Scientist: How does a binder grip a surface where greasy side chains lie among charges and exposed backbone? That is the problem at this site on reactive intermediate/imine deaminase.

The target sequence is MYKKEVIATDKAPKAIGPYSQAVKVGSWLFVSGQIPVDPATGEIVTGGIEKQTERVMENINNILIFSGMGLQDVIKTTIYLQNINEFAKFNETYAKFFPLEPPARATVEVSRLPKSVGIEIETIAYKE

The starting 63-residue minibinder is MALKDMSVEELAELGRATYRAARSGSMPRKDARELLNEIDAELYRRAKGENGMSLADIMELMQ

Co-folded model of the target and the binder:
Amino acid sequence: MYKKEVIATDKAPKAIGPYSQAVKVGSWLFVSGQIPVDPATGEIVTGGIEKQTERVMENINNILIFSGMGLQDVIKTTIYLQNINEFAKFNETYAKFFPLEPPARATVEVSRLPKSVGIEIETIAYKE
Amino acid sequence: MALKDMSVEELAELGRATYRAARSGSMPRKDARELLNEIDAELYRRAKGENGMSLADIMELMQ
């Protein structure tokens, strides 16, 4: 019988509301949407969509590592962009993290994101 | 040889070789994914201690 395990690491932005940073159930990990906040300073990363994408991926990576997984275990990403015109720059940066068998993906433009950031990514990972 | 005993250059070359083997089919994808995750984690652990490479830099190093 699998139980819900709440994941919380200080290497990624802490949950500050009625949600968990991530939840693990058996071999599955469900990671809350990550935004480009530096967990050590609490500040939003500057430098455009490329730097924000890098920070988001770093936050996800830290949650994965804490959970005993890695980027290659990610099977689904959902990308929320503030400005779809930045897709090409986002995509070039994103591709660096998944050079082998990239996860299933959806990408959409949204009217606003928390803290007015340019990108948010949620992920699902699986590791037997 | 444990990954912790390998140099950054040795780990980067192992990563590149692992990607090539997986793409060519000479290594099962499951084994490649596990090894790549271990290499990434080790390089990332060192970068945090050495204050050098970002995760993005590490991913580029192995490609």

Colleague: It has to cover nonpolar patches while giving partners to the polar groups it buries. All structures and binding effects here are computed predictions, not experimental measurements.

Scientist: In binder helix 1, Arg23 hydrogen-bonds to the backbone of target Pro99. In helix 2, Arg29 lies against target Leu100 and forms a salt bridge with Glu101. With p.Arg23Lys and p.Arg29His, is binding predicted to drop?

Colleague: No, it's predicted to stay about level, so the starting design remains the parent, our running best. Lys23 only grazes target Leu100, while His29 hydrogen-bonds to target Glu101. Neither original polar contact seems essential.

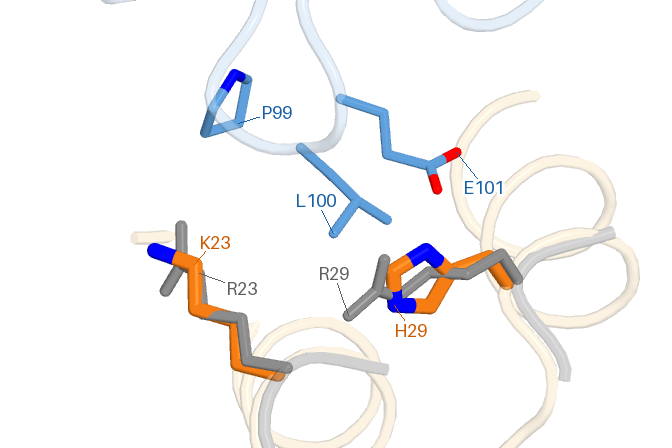
Mutations p.Arg23Lys and p.Arg29His, with old side chains gray, new ones orange, and target Pro99, Leu100 and Glu101 blue. Throughout, dashed lines are the polar contacts of just the one model drawn; the description keeps to bonds found in a majority of the models.

Scientist: Binder Asn37, in helix 2, touches target Gly70 and hydrogen-bonds to target Asp73 and the backbone of Leu71 and Gln72. Does p.Asn37Thr make the binder less effective?

Colleague: Yes, far less effective in the predictions. No reliable binding pose emerges. Threonine is probably too short to reproduce that hydrogen-bond network.

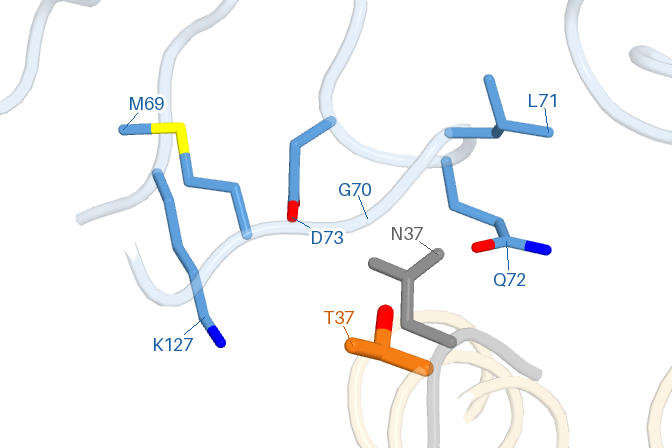
Mutation p.Asn37Thr beside target Gly70, Leu71, Gln72 and Asp73.

Scientist: Does p.Asn37Gln, which retains the amide making those bonds, represent an improvement?

Colleague: No, a large predicted regression, again without a trustworthy pose. The extra methylene likely puts the amide out of register.

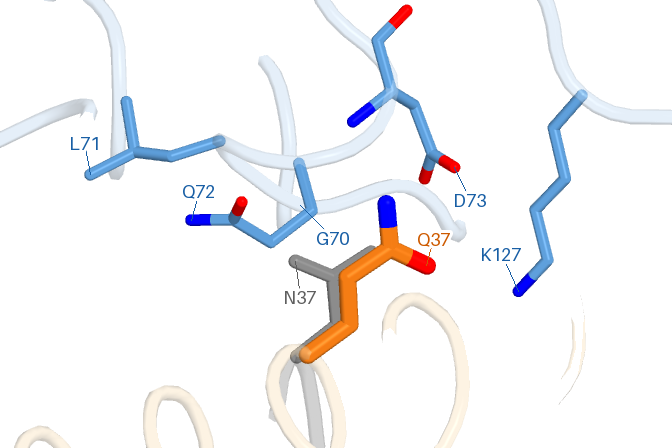
Mutation p.Asn37Gln, laid onto the parent's pose, near target Gly70 through Asp73.

Scientist: Assume p.Arg29Met replaces the arginine contacting target Leu100 and Glu101. Is binding predicted to drop?

Colleague: No, it's predicted to rise greatly, and this becomes the parent. Met29 rests against both residues without the salt bridge, and binder Leu36 now meets target Gln72. A flexible nonpolar chain may suit the leucine and the glutamate's carbon stem, whereas exposed salt bridges often contribute little.

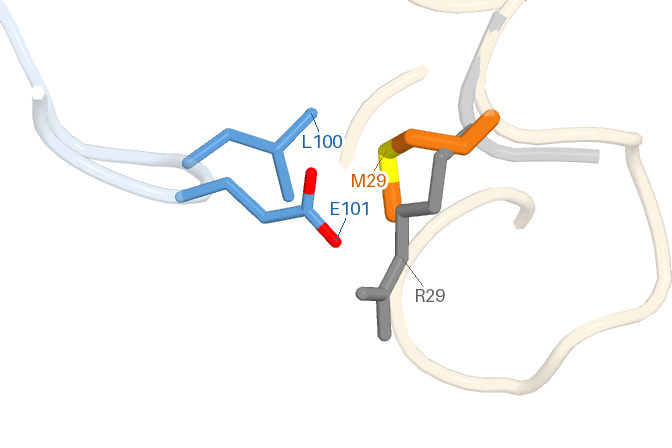
Mutation p.Arg29Met beside target Leu100 and Glu101.

Scientist: Binder Ala56, in helix 3, sits against target Glu54 and Phe97. Does p.Ala56Val make the binder less effective?

Colleague: Yes, predicted binding is weaker. Valine keeps both contacts and adds target Lys96, so lost contacts don't explain it. Its branched shape may fit this helical position poorly.

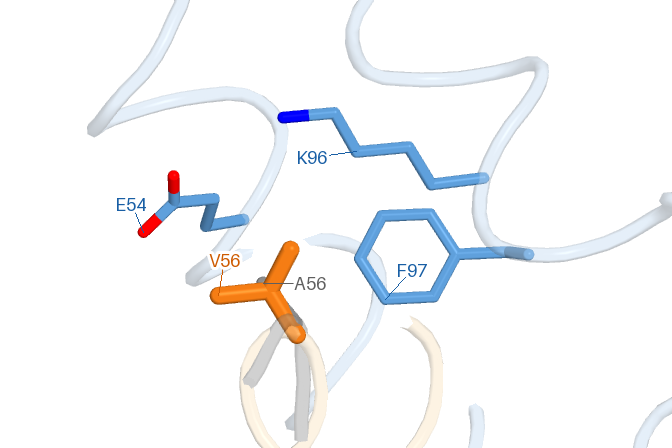
Mutation p.Ala56Val with target Glu54, Lys96 and Phe97.

Scientist: Binder Ala22, in helix 1, touches target Leu100, and Met29 covers target Leu100 and Glu101. Is p.Ala22Ile with p.Met29His an improvement?

Colleague: No, a large computed regression, with no dependable pose. Losing methionine may cost packing and isoleucine may crowd the interface, but their effects can't be separated.

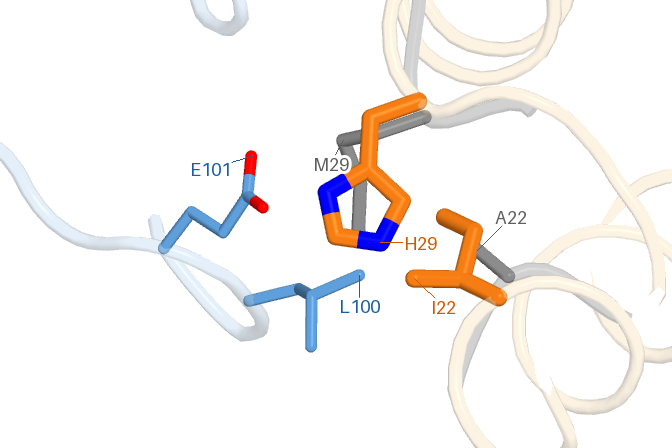
Mutations p.Ala22Ile and p.Met29His near target Leu100 and Glu101.

Scientist: Suppose p.Met29Arg, p.Ala56Ser and p.Gln63Arg come together. Met29 contacts target Leu100 and Glu101, Ala56 meets target Glu54 and Phe97, and the binder's terminal Gln63 hydrogen-bonds to target Lys96's backbone. Is binding predicted to drop?

Colleague: Yes, it's predicted to drop sharply, and the binder can't be placed reliably. Undoing the favorable methionine plausibly contributes, though the other mutations may too.

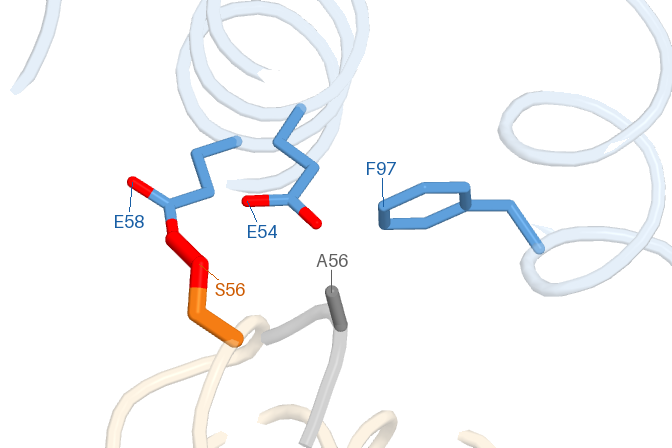
Mutation p.Ala56Ser with target Glu54, Glu58 and Phe97.

Scientist: Binder Arg23 bonds to target Pro99, Ala41 in helix 2 brushes target Ile65, and Glu60 in helix 3 pairs with target Lys96. Do p.Arg23Pro, p.Ala41Leu and p.Glu60Arg together render the binder less effective?

Colleague: Yes, far less effective by prediction, with no convincing pose. Proline could disrupt the helix, leucine could crowd, and arginine could repel the lysine. None is isolated as the cause.

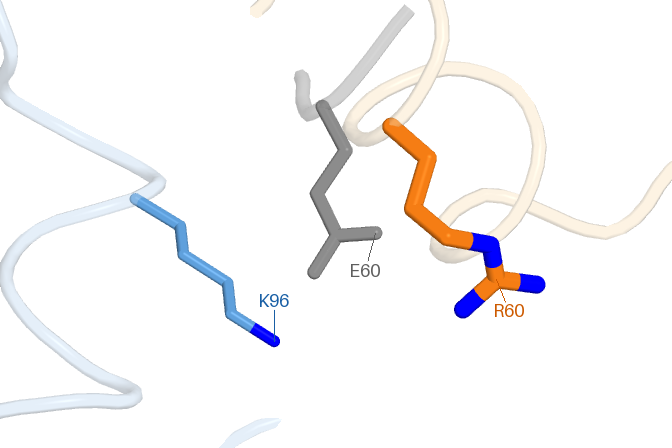
Mutation p.Glu60Arg, laid onto the parent's pose, beside target Lys96.

Scientist: Is p.Arg23Glu with p.Glu50Lys an improvement? Arg23 has that backbone bond, while Glu50, in a binder loop, has no lasting target contact.

Colleague: No, a large predicted regression. Neither new residue holds onto the target, and binder Leu36 loses target Gln72. A negative charge near target Glu101 may be unfavorable, but the loop mutation could also matter.

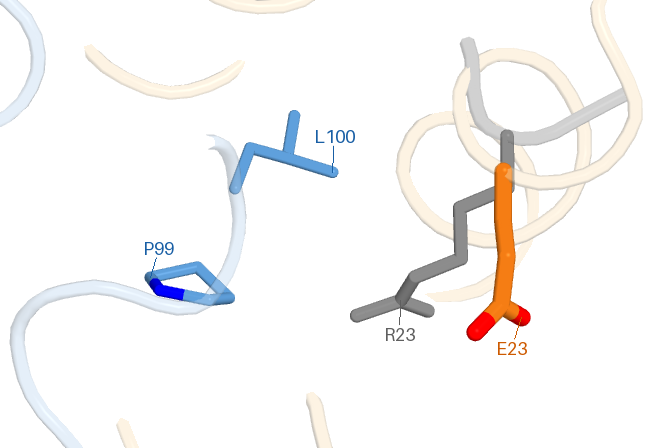
Mutation p.Arg23Glu near target Pro99 and Leu100.

Scientist: Binder Ile58, in helix 3, makes no persistent target contact. Assuming p.Ile58Val, is binding predicted to drop?

Colleague: Yes, it's predicted to drop steeply. Valine also stays off the target, yet Arg23 loses its bond to target Pro99, and Leu36 leaves target Gln72. Perhaps the missing carbon alters how the binder's helices fit together.

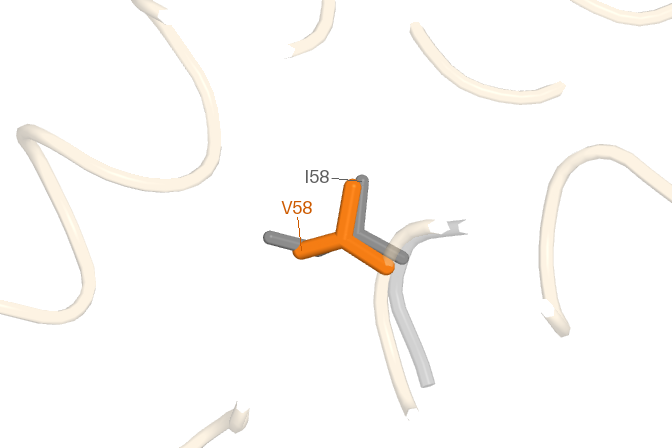
Mutation p.Ile58Val, with no target residue close enough to draw.

Scientist: Binder Asn37 bonds to target Leu71, Gln72 and Asp73, while Glu60 and Gln63 engage target Lys96. Do p.Asn37His, p.Glu60Trp and p.Gln63Asp make the binder less effective?

Colleague: Yes, predicted binding is much poorer, and the pose is uncertain. Losing Asn37 might suffice, given the earlier variants, though this combination can't establish that.

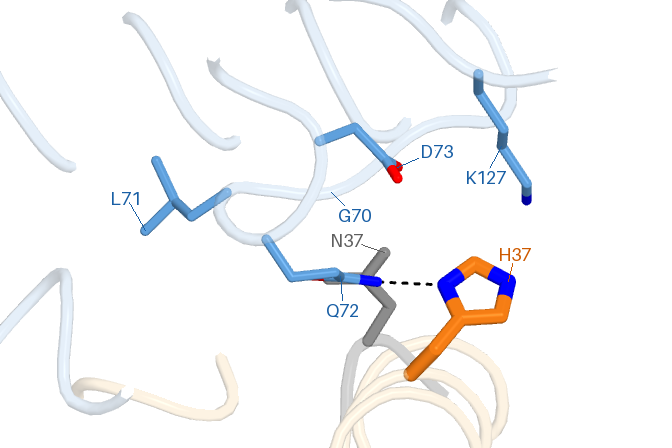
Mutation p.Asn37His beside target Gly70 through Asp73.

Scientist: In binder helix 2, Leu36 leans on target Gln72, and Asp40 has no stable target partner. Is p.Leu36Ser with p.Asp40Gln an improvement?

Colleague: Yes, a predicted improvement, and the new parent. Ser36 skims target Gln72 and Leu100, and Gln40 lightly touches target Asn61 and Ile65. A longer, neutral amide may suit that surface better than aspartate, but either mutation could be responsible.

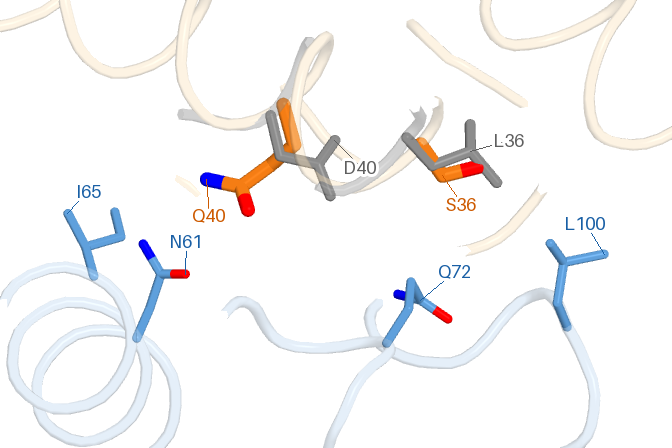
Mutations p.Leu36Ser and p.Asp40Gln with target Asn61, Ile65, Gln72 and Leu100.

Scientist: Binder Ala22 rests on target Leu100, which Ala32 in helix 2 just reaches. Do p.Ala22Leu and p.Ala32Phe render the binder less effective?

Colleague: Yes, far less effective as modelled. Both contact target Leu100, Phe32 reaches target Gln72, and contacts appear elsewhere. However, binder Tyr19 and Met29 lose Leu100, and Arg23 loses its backbone bond. The added bulk seems to displace existing packing.

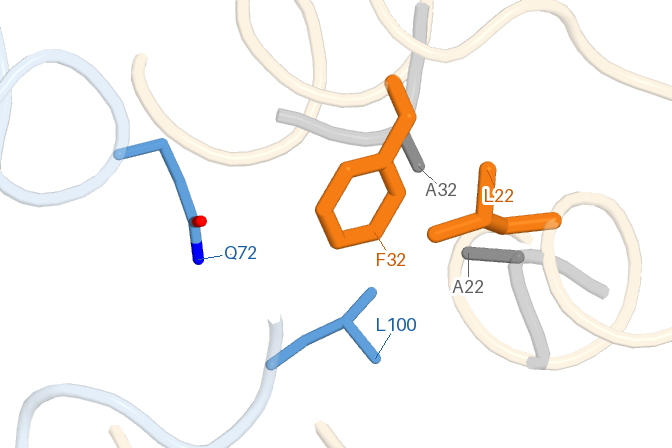
Mutations p.Ala22Leu and p.Ala32Phe beside target Gln72 and Leu100.

Scientist: Asn51, in a binder loop, has no regular target contact. Does p.Asn51Lys represent an improvement?

Colleague: No, predicted binding is about the same, and the parent stays. Lysine finds no target partner either, which may explain the indifference.

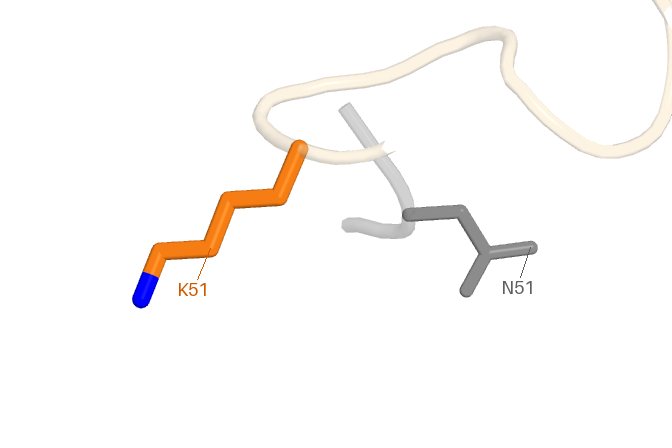
Mutation p.Asn51Lys, with no target residue within drawing range.

Scientist: Assume p.Leu35Arg in helix 2, p.Asn51Lys in the loop and p.Leu61Met in helix 3. None of these binder positions consistently touches the target. Is binding predicted to drop?

Colleague: No, it's predicted to rise, and all three enter the parent. They still lack steady target contacts, but binder Leu55 gains packing and a backbone hydrogen bond with target Glu58. A subtle helix shift is plausible, though no single mutation earns the credit.

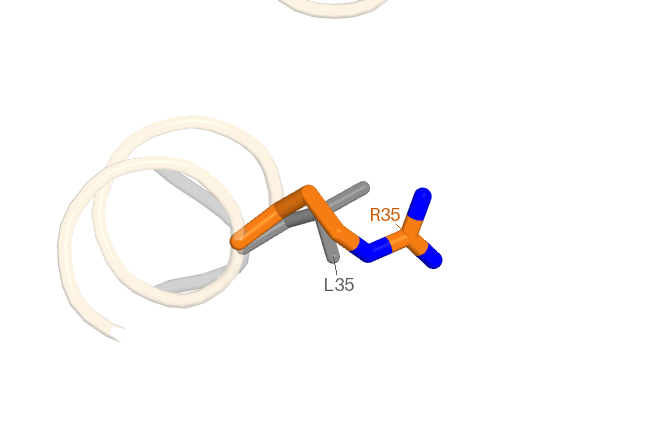
Mutation p.Leu35Arg, with no target residue near enough to show.

Scientist: In this parent, Asn37 still bonds to target Leu71, Gln72 and Asp73. With p.Asn37Thr here, is binding predicted to drop?

Colleague: Yes, it's predicted to drop greatly. Thr37 merely grazes target Gly70 and Gln72. Hydrogen bonds from binder Gln40 to target Asn61 and from Leu55 to target Glu58 also vanish, as does Glu60's packing against target Lys96. Asparagine apparently helps seat the whole interface.

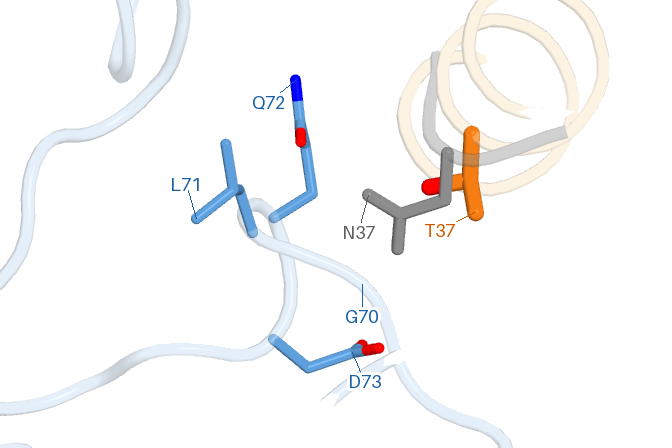
Mutation p.Asn37Thr with target Gly70, Leu71, Gln72 and Asp73.

Scientist: Binder Ser36 now only brushes target Gln72. Does p.Ser36Leu make the binder less effective?

Colleague: No, it's predicted to be about equally effective, so serine stays. Leu36 settles against target Leu100, while Arg23 loses its bond to target Pro99. This tolerance suggests Gln40 drove the earlier paired gain, although the background has changed.

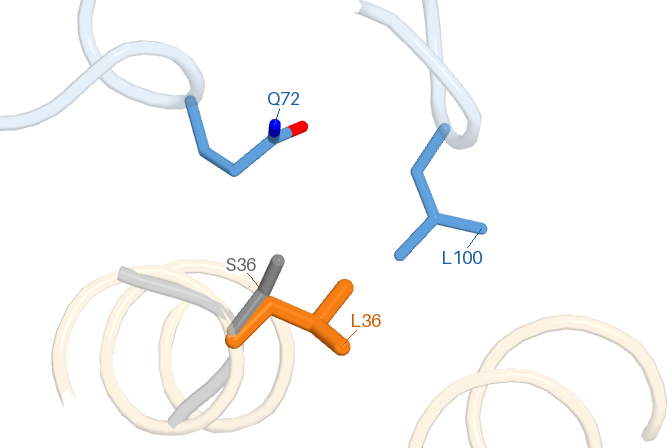
Mutation p.Ser36Leu near target Gln72 and Leu100.

Scientist: Which design comes out best overall?

Colleague: The one carrying p.Arg29Met, p.Leu35Arg, p.Leu36Ser, p.Asp40Gln, p.Asn51Lys and p.Leu61Met. Its predicted binding is far better than the starting design's, with a confidently modelled interface.

Its sequence is MALKDMSVEELAELGRATYRAARSGSMPMKDARERSNEIQAELYRRAKGEKGMSLADIMEMMQ

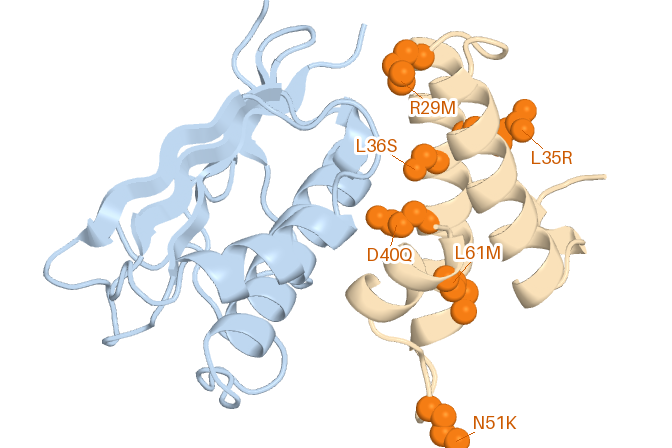
The final complex, with the target pale blue, the binder pale orange, and side chains differing from the start as orange spheres.

Scientist: So what does this target want from a binder?

Colleague: The predictions favor asparagine at binder position 37, bonding to target Asp73 and the neighboring backbone, and flexible, nonpolar methionine at 29, joining binder Tyr19 and Ala22 around target Leu100. They favor small alanine at 56 against target Phe97, and probably a neutral amide at 40 facing target Asn61.

Binder Tyr44 bonds to target Glu58 and Asn62, and binder Leu55 and Met59 cover target Phe97, though no variant tests them. Binder Glu60 and Gln63 hold target Lys96, but change only in combinations.

The predictions argue against replacing Asn37, enlarging binder positions 22 and 32 together, trimming Ile58 and, less certainly, placing an acid or proline at 23. Extra contacts alone don't ensure better predicted binding, and residues that don't touch the target can still matter.